Interviewer: How does a nanobody grip a site where greasy helical side chains lie among charges and flexible loops? The target is an HTH HARE-type domain-containing protein from Nocardioides.

Target sequence: MPMPPPNPTTDGRSDPQTRHEVQQVVRALREEGPAPVTRLEEVLGARFWDDGRFEHAVAVALTEGLVRRGTDGALASS

Starting nanobody: QVQLVESGGGLVQAGGSLRLSCAASGSIENVDIMGWYRQAPGKQRELVAAIIEGLKPVYADSVKGRFTLSRDNAKNTVYLQMNSLKPEDTAVYYCNVYTGREYWGQGTQVTVSS

A model of the two together, with the target as the first chain:
Amino acid sequence: MPMPPPNPTTDGRSDPQTRHEVQQVVRALREEGPAPVTRLEEVLGARFWDDGRFEHAVAVALTEGLVRRGTDGALASS
Amino acid sequence: QVQLVESGGGLVQAGGSLRLSCAASGSIENVDIMGWYRQAPGKQRELVAAIIEGLKPVYADSVKGRFTLSRDNAKNTVYLQMNSLKPEDTAVYYCNVYTGREYWGQGTQVTVSS
Repeated sequence: MPMPPPNPTTDGRSDPQTRHEVQQVVRALREEGPAPVTRLEEVLGARFWDDGRFEHAVAVALTEGLVRRGTDGALASS
Repeated sequence: QVQLVESGGGLVQAGGSLRLSCAASGSIENVDIMGWYRQAPGKQRELVAAIIEGLKPVYADSVKGRFTLSRDNAKNTVYLQMNSLKPEDTAVYYCNVYTGREYWGQGTQVTVSS
């Protein structure tokens, strides 16, 4: 029998700052529709976020299935 | 279906280095994320480092400047070079891959003795 995967809910994905940042990413994609990551960076002002925070939020959004990447590389809200 | 093969863990003295490898097999088109998490006994699992397609790598604050993540796209392999290791880095390190579905390795033990 396969062992269940480790539970990721406690691995830096559940803190309030991360949750808010993830929601900003999802909301931006809902408003923009499918968009390249460079457009998302522009819309959210990602250059003004603390280093690594934007990338982490995108990773979490993808891992949780809130965002997906299409075959052309664009991100979209799920 | 993706299968992950981790290697490179072991015992090392403080100040030392290790290089972890994680090779992903099977169909690997649409790999969005490859990276590493770690979990020490009695602690929560935490992100160590990840490469997200189209973005610069992300690192936990506790490892910035000491650990370097790299990816060999031709081999679908991610590496974690760990330098200046500290006893606080002792943990099981798990490879993590996301392709639309999340995959985890079985973990490799890293032990840093003082």

Designer: It has to cover the greasy parts while finding partners for any polar groups it buries. All structures and binding effects here are computed, with nothing measured in an assay. Numbering runs sequentially along each chain, without an antibody scheme. Swapped residues are always the binder's, and each mutant is built on and compared with the incumbent, the best design so far.

Interviewer: Take Ile33 to Leu in CDR1 and Tyr98 to Ile in CDR3. Ile33 touches the target's Ala59 and Leu62; Tyr98 touches Leu62 and Thr63 and hydrogen-bonds to the Leu62 backbone.

Designer: The model makes this mutant more likely to bind, so it becomes the incumbent. Leu33 keeps the same partners, while Ile98 touches just Thr63. The binder shifts, its Tyr37 trading a hydrogen bond to the target's Arg13 for one to Thr63. Better seating against the helix may explain the gain.

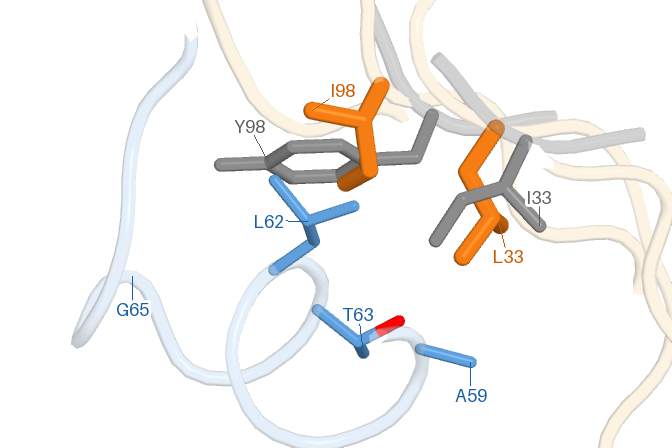
Ile33 to Leu and Tyr98 to Ile near Ala59, Leu62 and Thr63, with old side chains gray, new ones orange and target residues blue. Only one of the repeated predictions is pictured each time, with dashes for its possible hydrogen bonds; only those that persist from model to model count as bonds in the text.

Interviewer: What about Leu33 to Trp, with Glu53 to Gln in CDR2? Leu33 meets the target's Ala59 and Leu62; Glu53 lies against Arg69 and makes a backbone hydrogen bond to it.

Designer: Far less likely to bind, by the model, which finds no convincing placement. Tryptophan may be too bulky, though this pair cannot establish that.

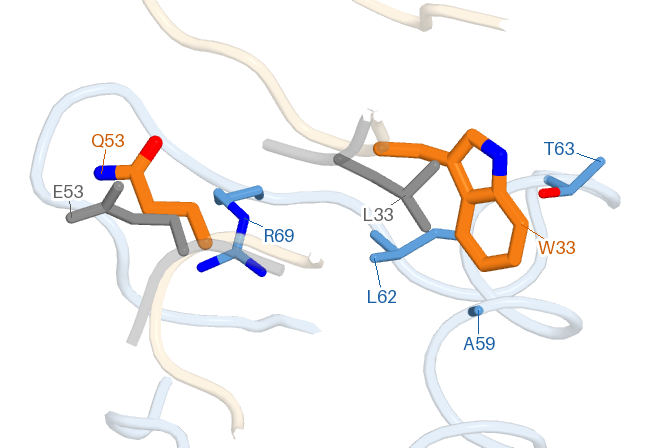
Leu33 to Trp and Glu53 to Gln near the target's Ala59, Leu62 and Arg69.

Interviewer: And Leu55 to Phe with Val58 to Gln, both in CDR2? Leu55 nestles among the target's Val37, Phe54, Glu55 and Val58; the binder's Val58 touches Glu55 and His56.

Designer: Predicted binding becomes much less likely, again without a reliable arrangement. The ring could crowd its patch, or the amide could be poorly accommodated.

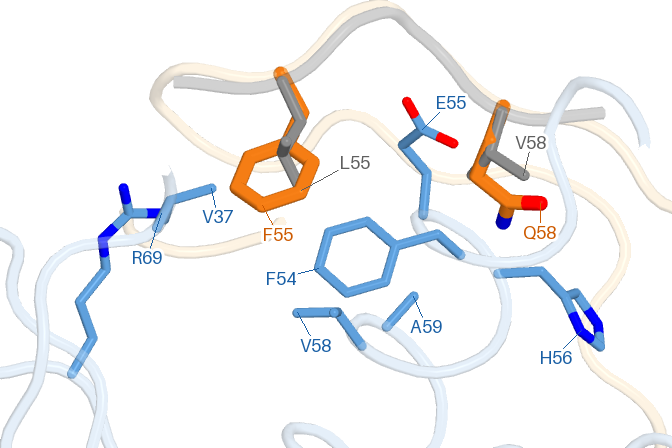
Leu55 to Phe and Val58 to Gln near the target's Val37, Phe54, Glu55 and His56.

Interviewer: Suppose Glu53, beside the target's Arg69, goes to Gln alone.

Designer: The model sees essentially no change, and the incumbent stays. Gln53 keeps the contact and backbone bond, which needs no charge. That points to Trp33 as the earlier problem.

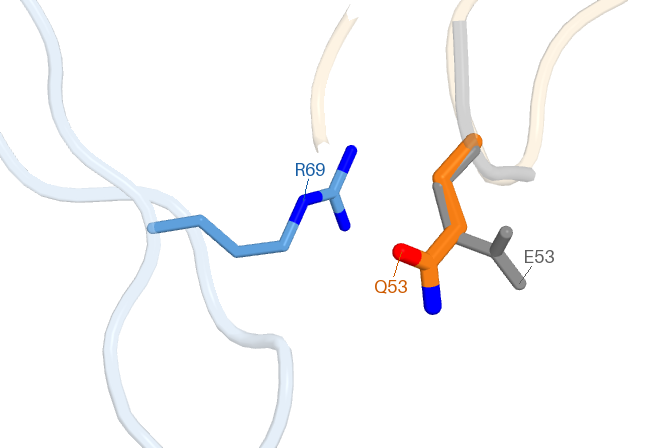
Glu53 to Gln beside the target's Arg69.

Interviewer: How about Leu33 to Phe and Ile98 to Phe? Leu33 covers the target's Ala59 and Leu62, and Ile98 touches Thr63.

Designer: That mutant is far less likely to bind in the prediction. Phe98 reaches Leu62, but Phe33 loses it, and the binder's Asn96 and Trp104 let go of Thr63. Together the rings may prevent a close fit.

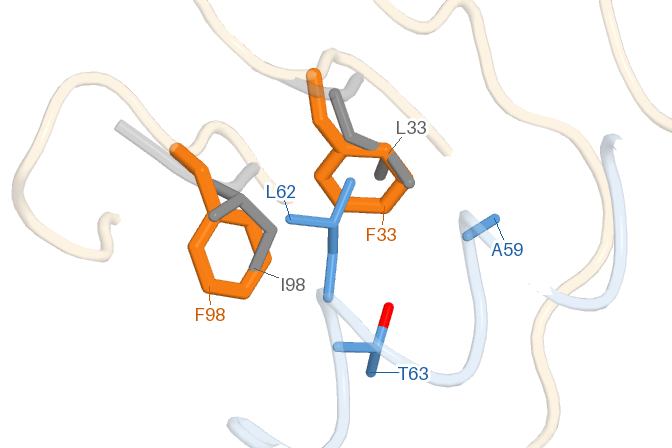
Leu33 to Phe and Ile98 to Phe near the target's Ala59, Leu62 and Thr63.

Interviewer: Consider Val58 to Ile, against the target's Glu55 and His56, plus Glu102 to Arg in CDR3, where glutamate only grazes Thr63.

Designer: The modelled chance of binding drops sharply. Ile58 keeps its partners and Arg102 hydrogen-bonds to the Thr63 backbone, but the binder's Leu47, Ile52 and Ile98 lose helix contacts. Either larger side chain might disturb the seating.

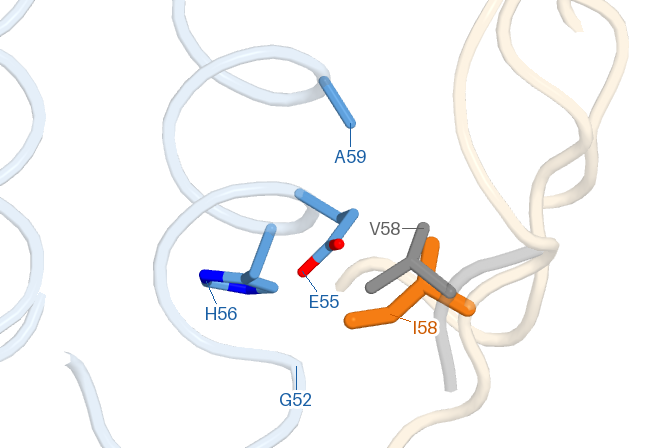
Val58 to Ile near the target's Glu55 and His56.

Interviewer: What of Asn96 to Tyr and Ile98 to Ser in CDR3? Asn96 hydrogen-bonds to the target's Thr63, which Ile98 also touches.

Designer: By the model, binding is much less likely. Tyr96 rests against Thr63 without the bond, and Ser98 has no lasting partner. The threonine probably benefits from both a polar partner and nonpolar cover.

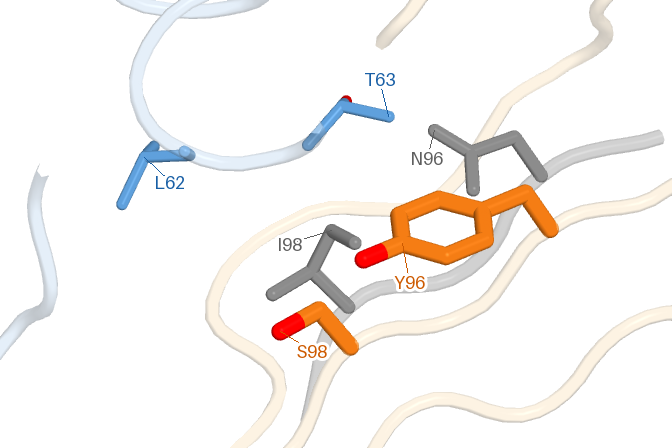
Asn96 to Tyr and Ile98 to Ser near the target's Leu62 and Thr63.

Interviewer: Now Leu55 to Ser with Glu102 to Arg. Leu55 sits in the target's Val37 and Phe54 patch, while Glu102 brushes Thr63.

Designer: This comes out far less likely to bind, by the model. Arg102 again bonds to the Thr63 backbone, but Ser55 holds no stable contact. Uncovering the greasy patch is plausibly costly, though arginine may share the blame.

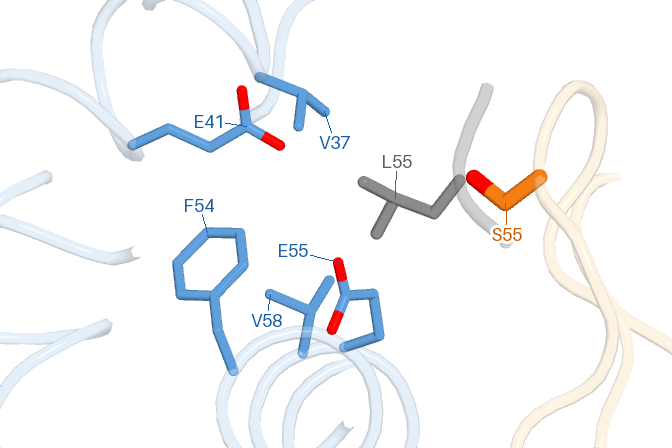
Leu55 to Ser near the target's Val37, Phe54, Glu55 and Val58.

Interviewer: And Leu55 to Ile alone, where leucine touches the target's Val37, Phe54, Glu55 and Val58?

Designer: Less likely to bind, the model says. Ile55 misses Phe54 while keeping the others. Isoleucine branches nearer the backbone, so shape seems to matter as well as greasiness.

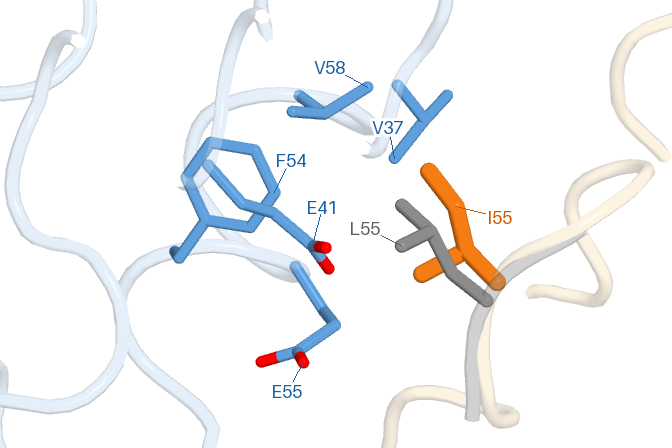
Leu55 to Ile near the target's Val37, Phe54, Glu55 and Val58.

Interviewer: Pair Leu55 to Ile, in that same patch, with Asp32 to Tyr in CDR1. Asp32 forms a salt bridge with the target's Arg69.

Designer: The predicted likelihood of binding falls steeply. Ile55 again misses Phe54; Tyr32 touches Leu62 and Arg69, and the salt bridge passes to the binder's Glu53. Since Ile55 alone costs less, tyrosine probably adds its own penalty.

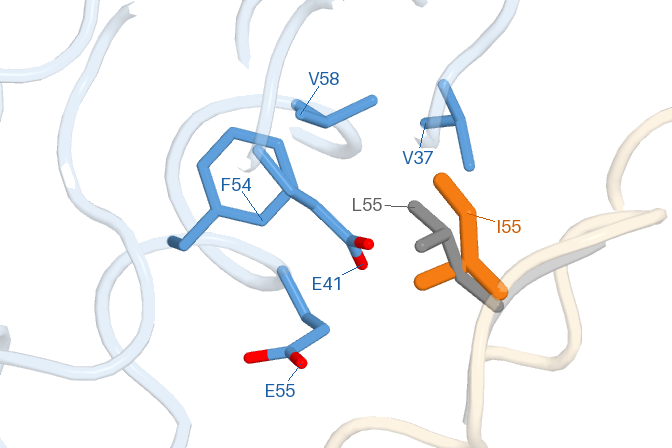
Leu55 to Ile, from the mutant also carrying Tyr32, near the target's Val37 and Phe54.

Interviewer: What happens with Val58 to Met and Glu102 to Asn? The valine touches the target's Glu55 and His56; the glutamate skims Thr63.

Designer: The model rates it far more likely to bind, and both swaps enter the incumbent. Met58 keeps the same partners, perhaps fitting them better through its flexibility. Asn102 hydrogen-bonds to the Thr63 backbone, but so does Arg102 in losing mutants, so that bond alone is no guarantee. Neither swap can claim sole credit.

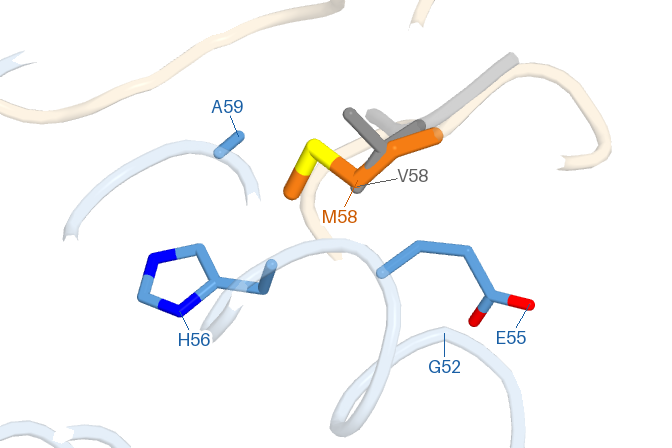
Val58 to Met near the target's Glu55 and His56.

Interviewer: Does Glu53 to Lys matter, given its backbone bond and contact with the target's Arg69?

Designer: It is about as likely to bind, by the model, and is not kept. Both interactions survive charge reversal, suggesting the backbone does the work.

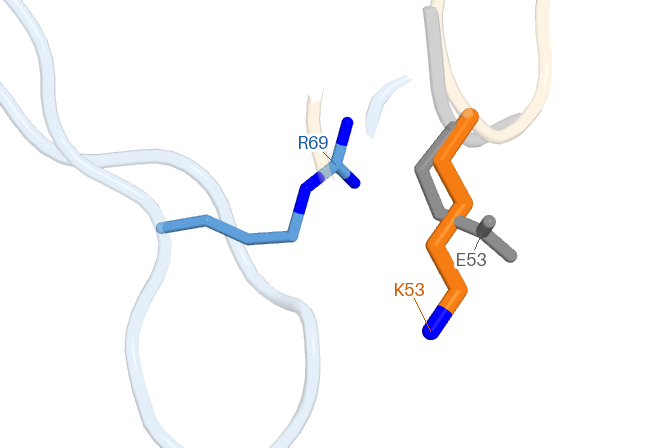
Glu53 to Lys beside the target's Arg69.

Interviewer: Take Ile52 to Val in CDR2, where isoleucine meets the target's Glu55 and Ala59.

Designer: Binding becomes more likely in the model, giving a new incumbent. Val52 touches the target's Val58, Ala59 and Leu62, so losing a methyl group may let it settle onto a more uniformly nonpolar surface. The binder's Arg45 also picks up the target's Asn7.

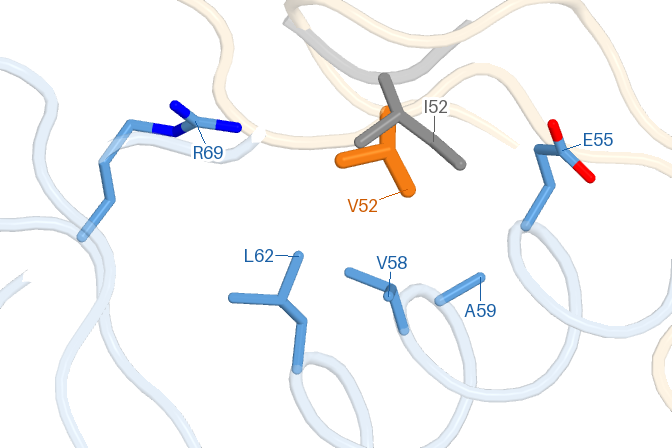
Ile52 to Val near the target's Glu55, Val58, Ala59 and Leu62.

Interviewer: And Asn96 to Ser with Asn102 to Tyr? Both asparagines hydrogen-bond to the target's Thr63, Asn102 through that residue's backbone.

Designer: That is predicted to be much less likely to bind. Ser96 falls out of contact and Tyr102 merely leans on Thr63. Losing both bonds is a plausible cause.

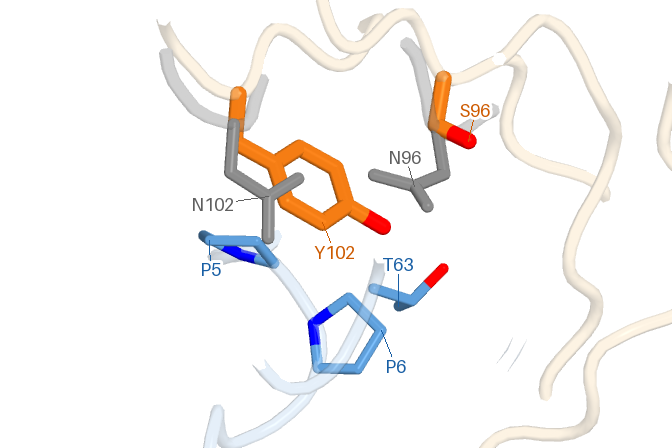
Asn96 to Ser and Asn102 to Tyr near the target's Pro6 and Thr63.

Interviewer: What about Pro57 to Ala, a CDR2 position with no regular target partner?

Designer: The modelled odds hardly move, so proline stays. Alanine finds no partner either.

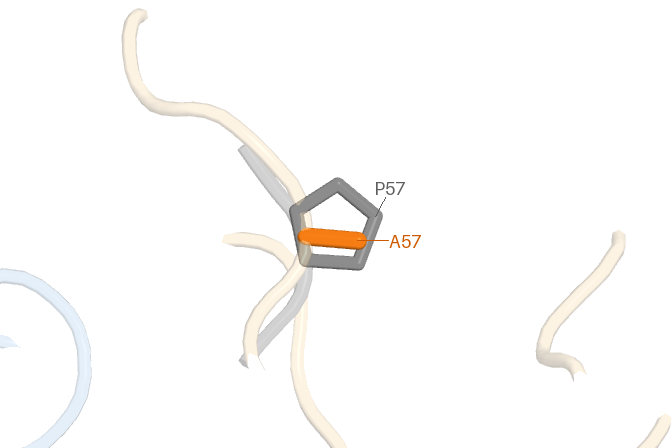
Pro57 to Ala, with no target residue close enough to draw.

Interviewer: Met34 to Leu in CDR1? The methionine also lacks a lasting target contact.

Designer: It ties with the incumbent in the model and is set aside. Leu34 likewise stays off the interface.

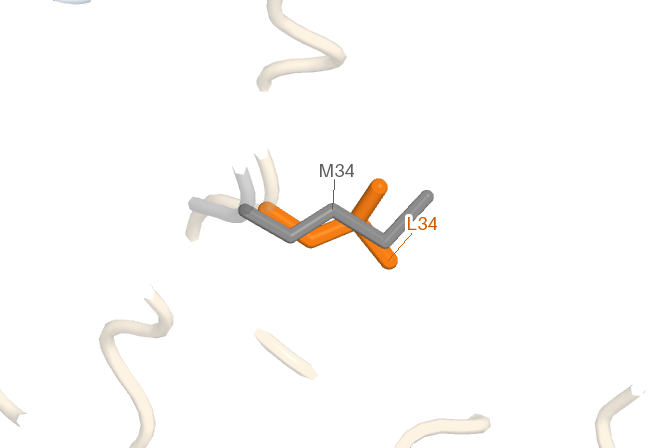
Met34 to Leu, with no target residue in range.

Interviewer: Consider Asp32 to Glu, with Gly54 to Ile in CDR2. Asp32 salt-bridges the target's Arg69, and Gly54 just brushes Val37.

Designer: Far less likely to bind, according to the model. Ile54 contacts Val37, but Glu32 loses the salt bridge, and the binder's Glu53 takes it over while losing its backbone bond. Glutamate may be too long, or the loop may need glycine's flexibility.

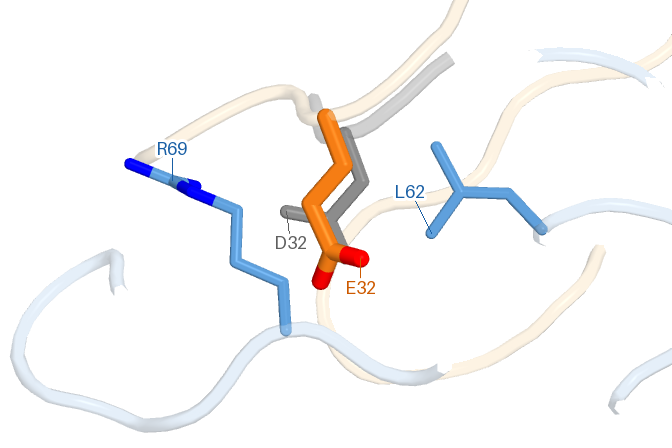
Asp32 to Glu near the target's Leu62 and Arg69.

Interviewer: How does Asn30 to Gly fare, at a CDR1 position without a consistent target contact?

Designer: Predicted binding is no more or less likely, and the incumbent stands. Gly30 gains no partner. As with Ala57 and Leu34, the binder's Arg45 loses the target's Asn7, so that contact appears dispensable.

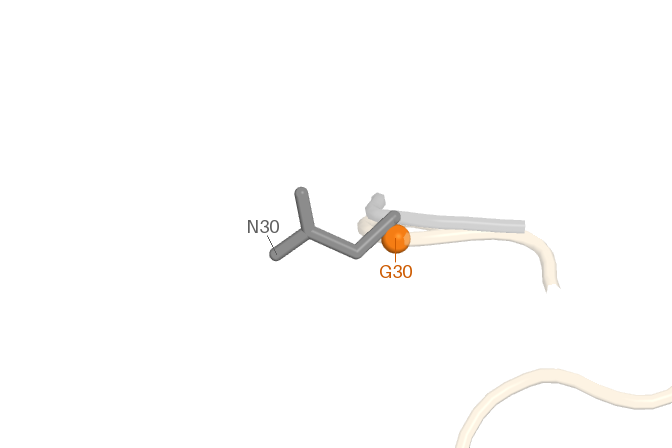
Asn30 to Gly, with no target residue near enough to show.

Interviewer: And Asp32 to Tyr with Leu33 to Ile? Asp32 pairs with the target's Arg69; Leu33 touches Ala59 and Leu62.

Designer: The model finds binding much less likely. Tyr32 spreads across Leu62, Arg69 and Leu75, but the salt bridge goes, as does the backbone bond from the binder's Glu53. Ile33 loses Leu62. The added aromatic contact apparently cannot repay those losses.

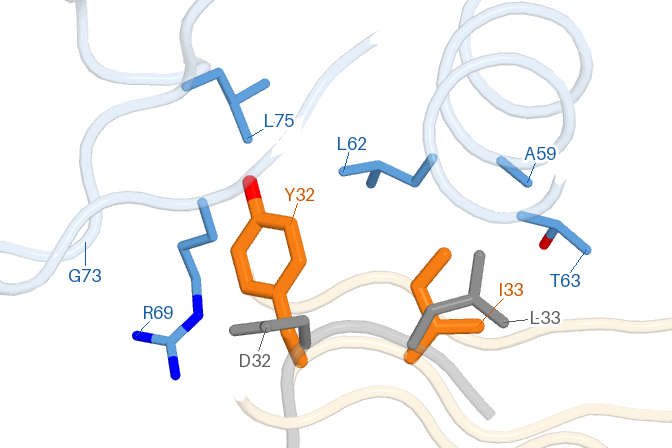
Asp32 to Tyr and Leu33 to Ile near the target's Ala59, Leu62, Arg69 and Leu75.

Interviewer: Which design comes out best overall?

Designer: The one carrying Leu33, Val52, Met58, Ile98 and Asn102. By the model it is far more likely to bind than the start, with a confidently predicted interface.

Final sequence: QVQLVESGGGLVQAGGSLRLSCAASGSIENVDLMGWYRQAPGKQRELVAAIVEGLKPMYADSVKGRFTLSRDNAKNTVYLQMNSLKPEDTAVYYCNVITGRNYWGQGTQVTVSS

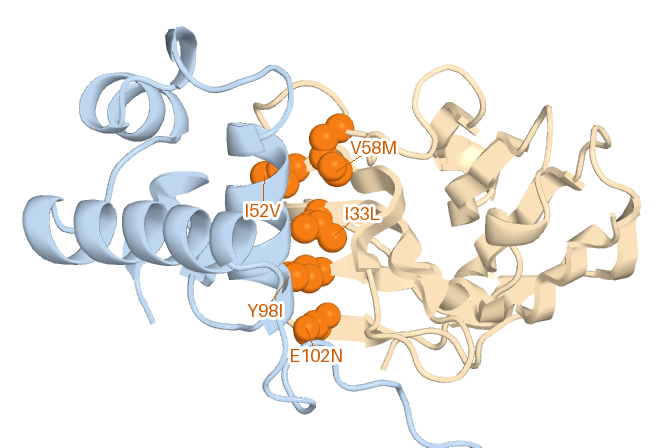
The final complex, with target pale blue, binder pale orange and side chains that differ from the start as orange spheres.

Interviewer: So what does this target want from a binder?

Designer: The predictions favor well-fitted nonpolar side chains along its helices. The binder's Leu33, Val52 and Ile98 gather around the target's Leu62, with the first two also covering Ala59. Leu55 reaches the target's Val37 and Phe54, and Met58 lies against Glu55 and His56.

They also favor compact polar partners: the binder's Asp32 for the target's Arg69, and Asn96 and Asn102, alongside Tyr37, for Thr63. The binder's Lys56 and Lys64 pair with the target's Asp51, though no swap probes them. Binder position 53 accepts acidic, neutral or basic side chains, and positions 30, 34 and 57 tolerate the swaps tried.

The predictions argue against rings at binder positions 32 and 33, replacing Leu55, arginine at 102, and giving up the hydrogen bonds to Thr63. Most of those warnings rest on paired swaps, so they are firmer for the combinations than for any single residue.